# Designing a minibinder for an EthD domain-containing protein

The target is an EthD domain-containing protein from Alphaproteobacteria.

Target sequence: MFKAIILLKRRDDLPEAQFRDWWLSGHAPLVRQLPGLRKAVFNLLHEAPYDGVSELWFDSQADFEAAYATEAGKAVAADTLAHVSARIRMLAEEHVIVGA

Starting minibinder: DNREFPRLYALMERLEEKAAEGEDVSSIAREIERVLARIERAAREEEDPERADRMRRALEVGRRFLREFKEGSLTPEEAKKLRSDLVALVALI

This is the structural model for those sequences.
Amino acid sequence: MFKAIILLKRRDDLPEAQFRDWWLSGHAPLVRQLPGLRKAVFNLLHEAPYDGVSELWFDSQADFEAAYATEAGKAVAADTLAHVSARIRMLAEEHVIVGA
Amino acid sequence: DNREFPRLYALMERLEEKAAEGEDVSSIAREIERVLARIERAAREEEDPERADRMRRALEVGRRFLREFKEGSLTPEEAKKLRSDLVALVALI
Repeated sequence: MFKAIILLKRRDDLPEAQFRDWWLSGHAPLVRQLPGLRKAVFNLLHEAPYDGVSELWFDSQADFEAAYATEAGKAVAADTLAHVSARIRMLAEEHVIVGA
Repeated sequence: DNREFPRLYALMERLEEKAAEGEDVSSIAREIERVLARIERAAREEEDPERADRMRRALEVGRRFLREFKEGSLTPEEAKKLRSDLVALVALI
């Protein structure tokens, strides 16, 4: 299982409540359309230098890259770039210690 | 870096908007040049060769956008295509 972690900082002219409404109500529906996406979690951050962290699971890095090459993936990426002042993508190898 | 690509995208979109309204966009074009210079420097300092390659390819998209704009060959459709190409690269940076 491949995991991407994306840190987002809202634009200076976008209040926190409007970022939350956009991210959860406007952006999340676009993310649901990504082909090959297995799971997605949006984390609203508190007392942090960034406003949100998304976690996206795919079967492979190749599947992640293919998803973002589609029109659905381009729409997700464009919507992100339009609402943030900073974005960091990290590739993650997930190791579950407790849970499933 | 992590701020430069969102800024580049916003400036390209604003240049297109202002140009369509018949406004002078020379200050926007100069700011795009400054952002591209910062991306070029960041790409040279990037240690991951795949990320550096994607950054250089994104840089070329932005340079092509400016070049075609200055030559008068940047149609609205080509501008949208170049922004779409930028988005696809940035998503993987």

All structures and binding outcomes here are computed predictions, and none has been checked by experiment.

## Trial 1: S84A

With S84A, in helix 4, the binder is predicted to bind more tightly than the starting design. Neither serine nor alanine holds a consistent contact with the target here, and binder N2 loses its hydrogen bond to target Y50, so the contacts do not explain the gain. Alanine's greater preference for helices may help. The mutation is carried forward.

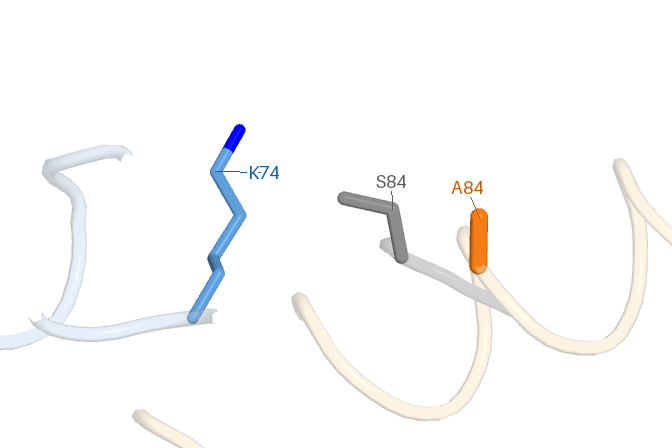
S84A near target K74, with the old side chain in gray, the new one in orange and the target's residues in blue. Each close-up shows one of several predicted models, with close polar atoms joined by dashes; the text follows the consensus of the predictions, so the two can differ.

## Trial 2: F5L + I93V

F5L + I93V brings a large predicted loss against the best design so far. Beforehand, binder F5 in helix 1 only grazes target L81, and the terminal I93 only grazes target R87 and R89. With both side chains shortened, the binder can no longer be placed reliably on the target. Such faint contacts hardly account for this, and neither mutation can be blamed individually.

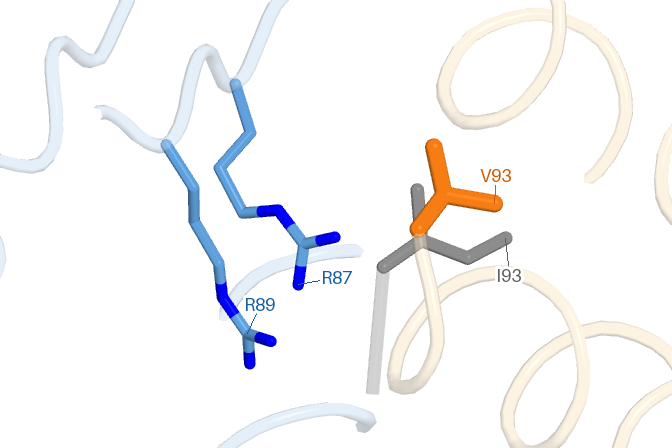
I93V with target R87 and R89.

## Trial 3: A10Q

A10Q, in helix 1, is predicted to boost binding. Alanine has no lasting contact with the target, whereas glutamine lies against target R11 and A82 and hydrogen-bonds to the backbone of target L81 and V84.

Those residues sit where a target helix ends, a place where backbone groups often lack partners. A long, neutral amide can supply them, which probably outweighs the loss of binder P6's contact with target S85 and binder V90's backbone hydrogen bond to target R87. A10Q joins S84A in the best design so far.

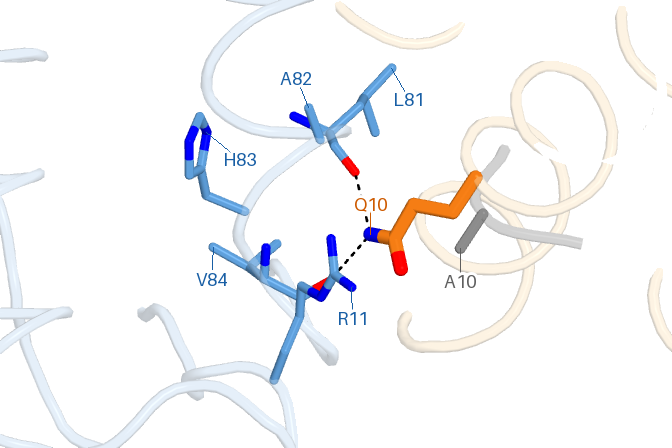
A10Q among target R11, L81, A82, H83 and V84.

## Trial 4: V90D

Predicted affinity decreases sharply with V90D, in helix 4. The binder's valine rests on target L81. Aspartate still touches that leucine, and adds a salt bridge to target R87 and a backbone hydrogen bond to target R89. The likely problem is that a carboxylate must give up water to sit against a hydrophobic side chain, a cost the new bonds may not repay. Valine stays.

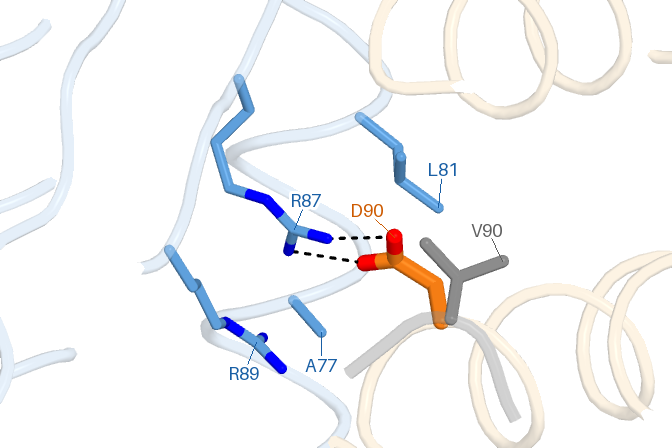
V90D with target A77, L81, R87 and R89.

## Trial 5: Q10D + L92F

The pair Q10D + L92F comes out far behind in the prediction, and no dependable complex emerges. At binder position 10, aspartate is shorter than glutamine and cannot donate hydrogen bonds to the backbone of target L81 and V84. In helix 4, phenylalanine adds bulk where L92 sits against target E65 and makes a backbone hydrogen bond to target R89. Either change could be responsible, and both are dropped.

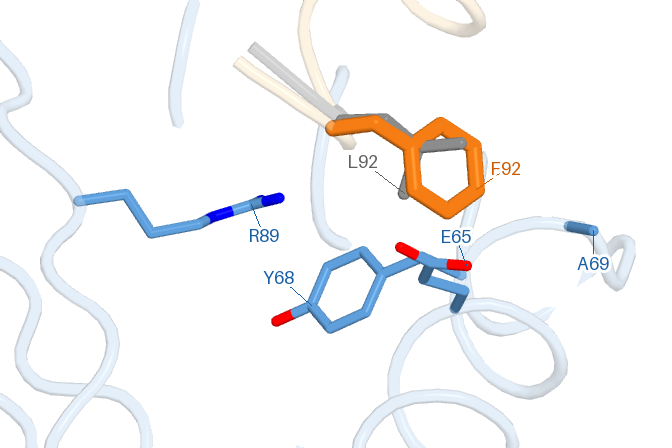
L92F with target E65, Y68, A69 and R89.

## Trial 6: V87F

With V87F, the design is predicted to bind much more weakly. Binder V87, in helix 4, nestles against K74, A77 and A78 on a target helix, and the phenylalanine variant has no trustworthy docked position. Alanines are so short that a partner must approach the helix closely to touch them, so there is probably no room for a ring.

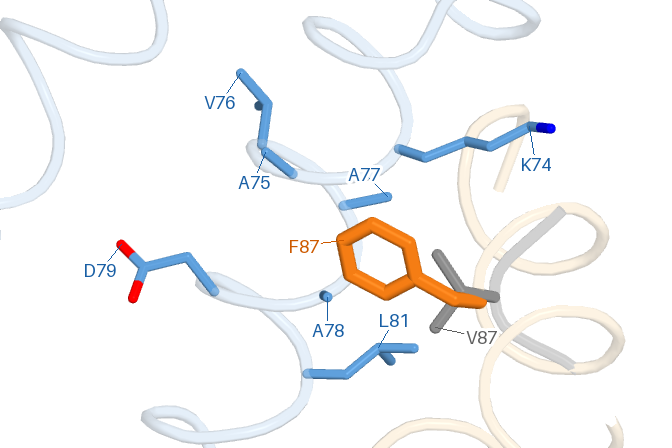
V87F laid onto the earlier design's pose, beside target K74, A77, A78 and L81.

## Trial 7: Q10K

Q10K is predicted to diminish binding greatly. The binder loses glutamine's packing against target R11 and A82, along with its hydrogen bonds to the target backbone. Lysine instead brings a positive charge close to the positive R11, so repulsion probably compounds the loss. A new contact between binder A88 and target K74 does not make up for it.

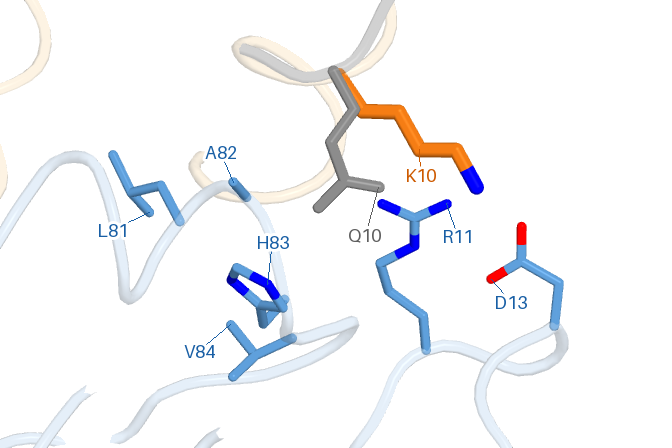
Q10K with target R11, D13, L81, A82 and V84.

## Trial 8: Q10G

Q10G also falls behind the best design so far in the prediction, though less drastically. Glycine has no side chain to reach target R11, A82 or the backbone of L81 and V84, and it may loosen binder helix 1. Binder P6 regains its contact with target S85, and binder V90 its backbone bond to target R87. This reverses the exchange seen with A10Q and suggests that glutamine's interactions are worth more.

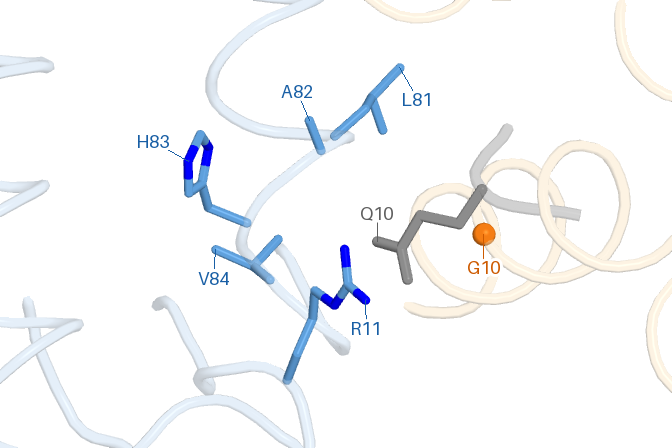
Q10G facing target R11, L81, A82, H83 and V84.

## Trial 9: V87A + I93L

Predicted affinity increases with V87A + I93L. At binder position 87, alanine keeps valine's contacts with target A77 and A78 and trades target K74 for L81. At the binder's terminus, leucine brushes target R87 and R89 as lightly as isoleucine does.

Elsewhere, binder D85 forms a salt bridge with target K74, binder Y9 reaches target A78, and binder P6 meets target S85, while binder A91 loses a backbone hydrogen bond to target R89. A smaller residue at 87 may let the binder settle more snugly, although the two mutations cannot be credited separately. Both are carried forward alongside S84A + A10Q.

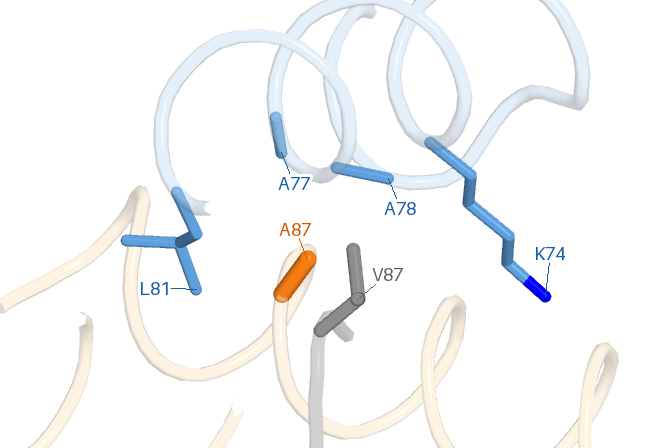
V87A against target K74, A77, A78 and L81.

## Trial 10: A87Y

A87Y causes a large predicted loss. The binder's alanine fits against target A77, A78 and L81, but with tyrosine the binding arrangement becomes uncertain. Both aromatic residues tried here have this effect, while valine and alanine are accommodated, which points to a limit on size. Alanine is retained.

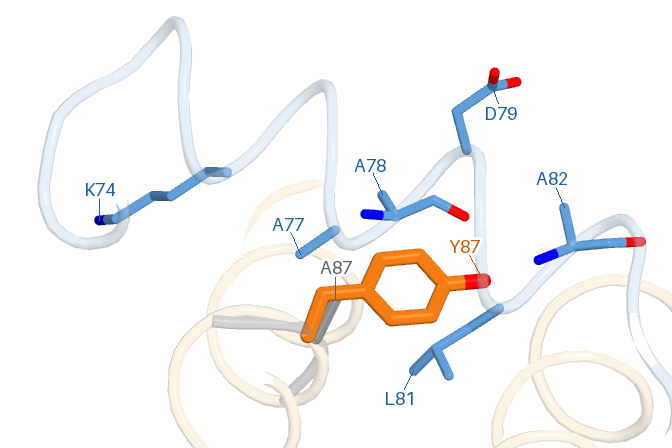
A87Y laid onto the earlier design's pose, beside target K74, A77, A78, L81 and A82.

## Trial 11: Y9F + R83L

Y9F + R83L leaves predicted binding about the same. In binder helix 1, phenylalanine covers target A78, L81 and A82 just as tyrosine does, suggesting that the ring provides the contact. Binder position 83, in helix 4, does not engage the target consistently as either arginine or leucine. Binder A87 loses touch with target L81 at no evident cost. Neither mutation is kept.

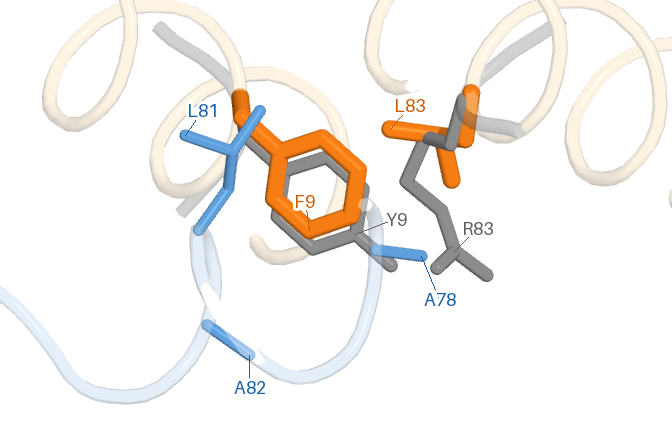
The Y9F + R83L variant near target A78, L81 and A82.

## Trial 12: Q10N + A29I

The design with Q10N + A29I is predicted to bind more weakly. Asparagine offers glutamine's amide on a side chain one carbon shorter. It keeps the hydrogen bond to the backbone of target V84, but loses the one to L81 and the packing against R11 and A82. Binder P6 picks up a contact with target A86.

Binder position 29, in helix 2, stays clear of the target before and after. Shorter reach at position 10 is therefore the likelier cause, though an effect of A29I on the fold cannot be excluded.

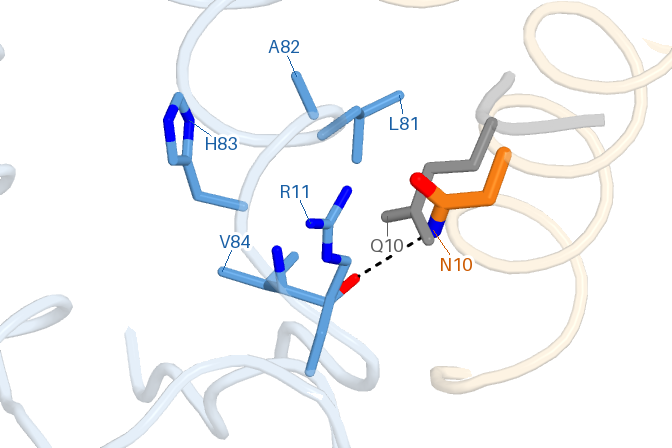
Q10N with target R11, L81, A82, H83 and V84.

## Trial 13: Y9F + I28T

The prediction for Y9F + I28T is roughly level with the best design so far. The binder's ring at position 9 again lies over target A78, L81 and A82. Position 28, in binder helix 2, has no regular contact with the target as either isoleucine or the smaller, more polar threonine. The pair is set aside.

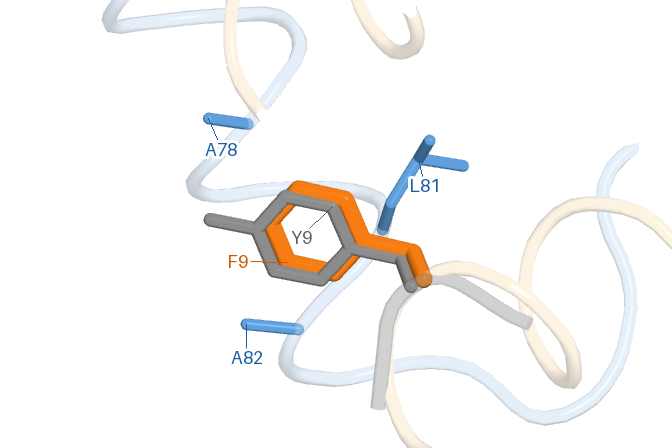
Y9F beside target A78, L81 and A82.

## Trial 14: Q10E + A91K

Q10E + A91K is predicted to diminish binding severely, leaving no credible placement for the binder. Glutamate matches glutamine's length, but cannot donate hydrogen bonds to the backbone of target L81 and V84, even if target R11 might attract its charge. In helix 4, lysine replaces the compact A91, which touches target Y68 and makes a backbone hydrogen bond to target R87. A missing donor or crowding could each explain the loss, and this trial cannot separate them.

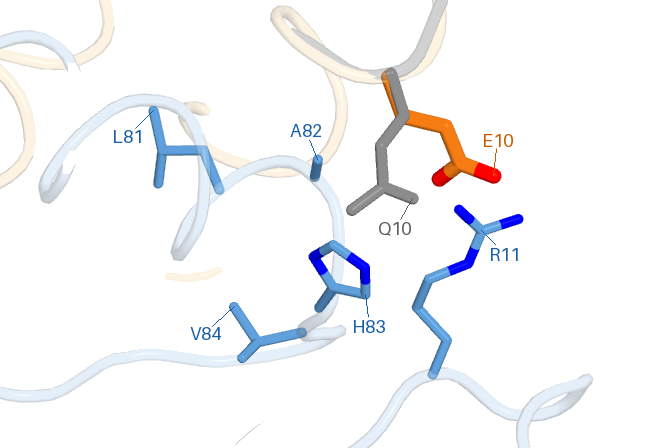
Q10E laid onto the earlier design's pose, among target R11, L81, A82, H83 and V84.

## Trial 15: Y9F

On its own, Y9F makes no appreciable difference to predicted affinity. The binder's ring keeps its contacts with target A78, L81 and A82, although binder A87 again slips away from L81. With the mutation isolated, the hydroxyl appears dispensable on this nonpolar patch. Tyrosine remains, since removing it brings no advantage.

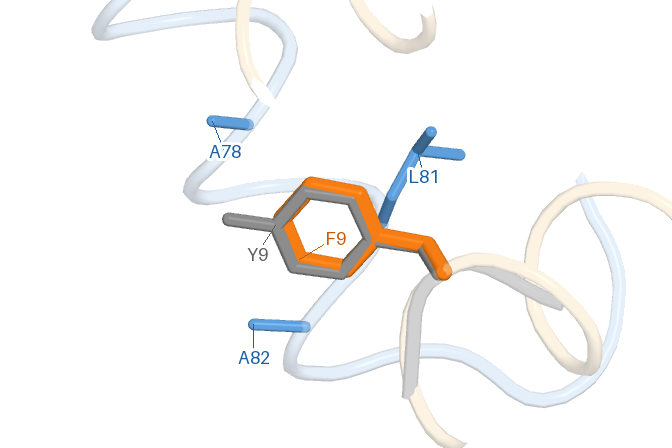
The single mutation Y9F with target A78, L81 and A82.

## Trial 16: E13M

Predicted binding is essentially unchanged by E13M, in helix 1. Glutamate and methionine both merely skim target A82. This binder position seems too peripheral for a swap from charged to hydrophobic to matter, and the mutation is not adopted.

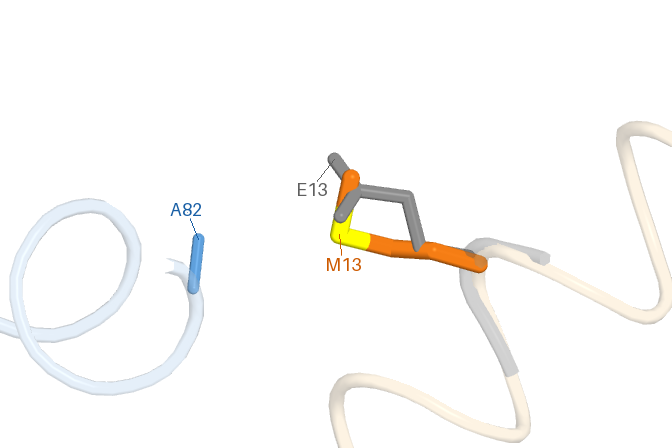
E13M near target A82.

## Trial 17: V90Y

V90Y comes out behind in the prediction. Tyrosine preserves the binder's contact with target L81 and backbone hydrogen bond to target R87, and also leans against that arginine. However, binder D85 loses its salt bridge to target K74, binder A87 loses contact with target L81, and binder A91's backbone bond shifts from target R87 to R89. The larger side chain seems to nudge helix 4 out of register, so valine is kept.

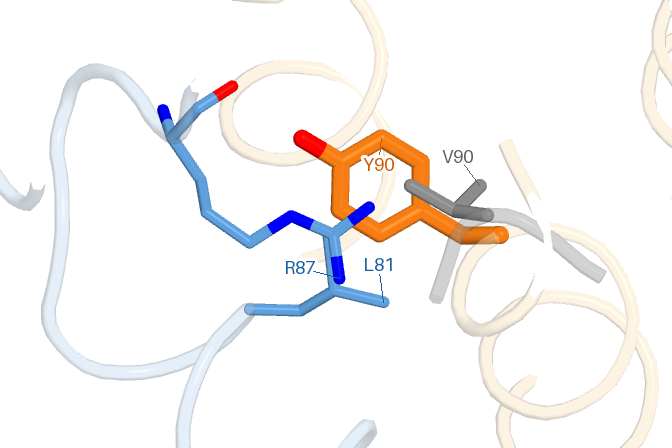
V90Y with target L81 and R87.

## The final design

The best design overall carries A10Q + S84A + V87A + I93L. It is predicted to bind much more tightly than the starting design, and its interface is modelled with confidence.

Final sequence: DNREFPRLYQLMERLEEKAAEGEDVSSIAREIERVLARIERAAREEEDPERADRMRRALEVGRRFLREFKEGSLTPEEAKKLRADLAALVALL

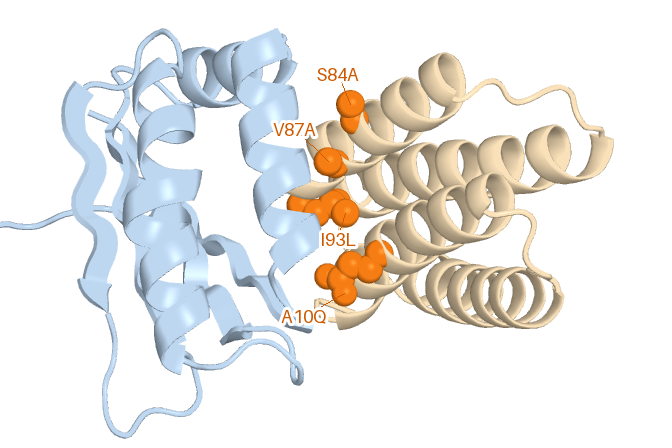
The final complex, with the target in pale blue, the binder in pale orange and the side chains that differ from the start as orange spheres.

## What this target wants from a binder

The predictions favor a close, largely nonpolar fit around target L81, which binder P6 and Y9 approach from helix 1 and A87 and V90 from helix 4. Position 9 accepts either tyrosine or phenylalanine. Position 87 favors a small side chain against target A77 and A78, and aromatic rings there are best avoided. At position 90, compact, hydrophobic valine is preferred to both charged aspartate and bulky tyrosine.

At binder position 10, the predictions favor glutamine, which is neutral and long enough to hydrogen-bond to the backbone of target L81 and V84. Alanine and glycine offer less, and lysine puts a like charge beside target R11. Variants with asparagine, aspartate or glutamate also fall behind, though each carries a second mutation.

Around this center, binder A84 and A88 touch target K74 in the final model, and binder D85 and R54 form salt bridges with target K74 and E65, respectively. Binder A91 meets target Y68, binder L92 meets target F64 and E65, and the backbones of binder N2, V90, A91 and L92 hydrogen-bond to the target strand carrying R87 and R89. Most of these positions are not tested individually. Overall, the predictions favor preserving these surrounding contacts and avoiding added bulk or charge on the face of helix 4 that meets target L81.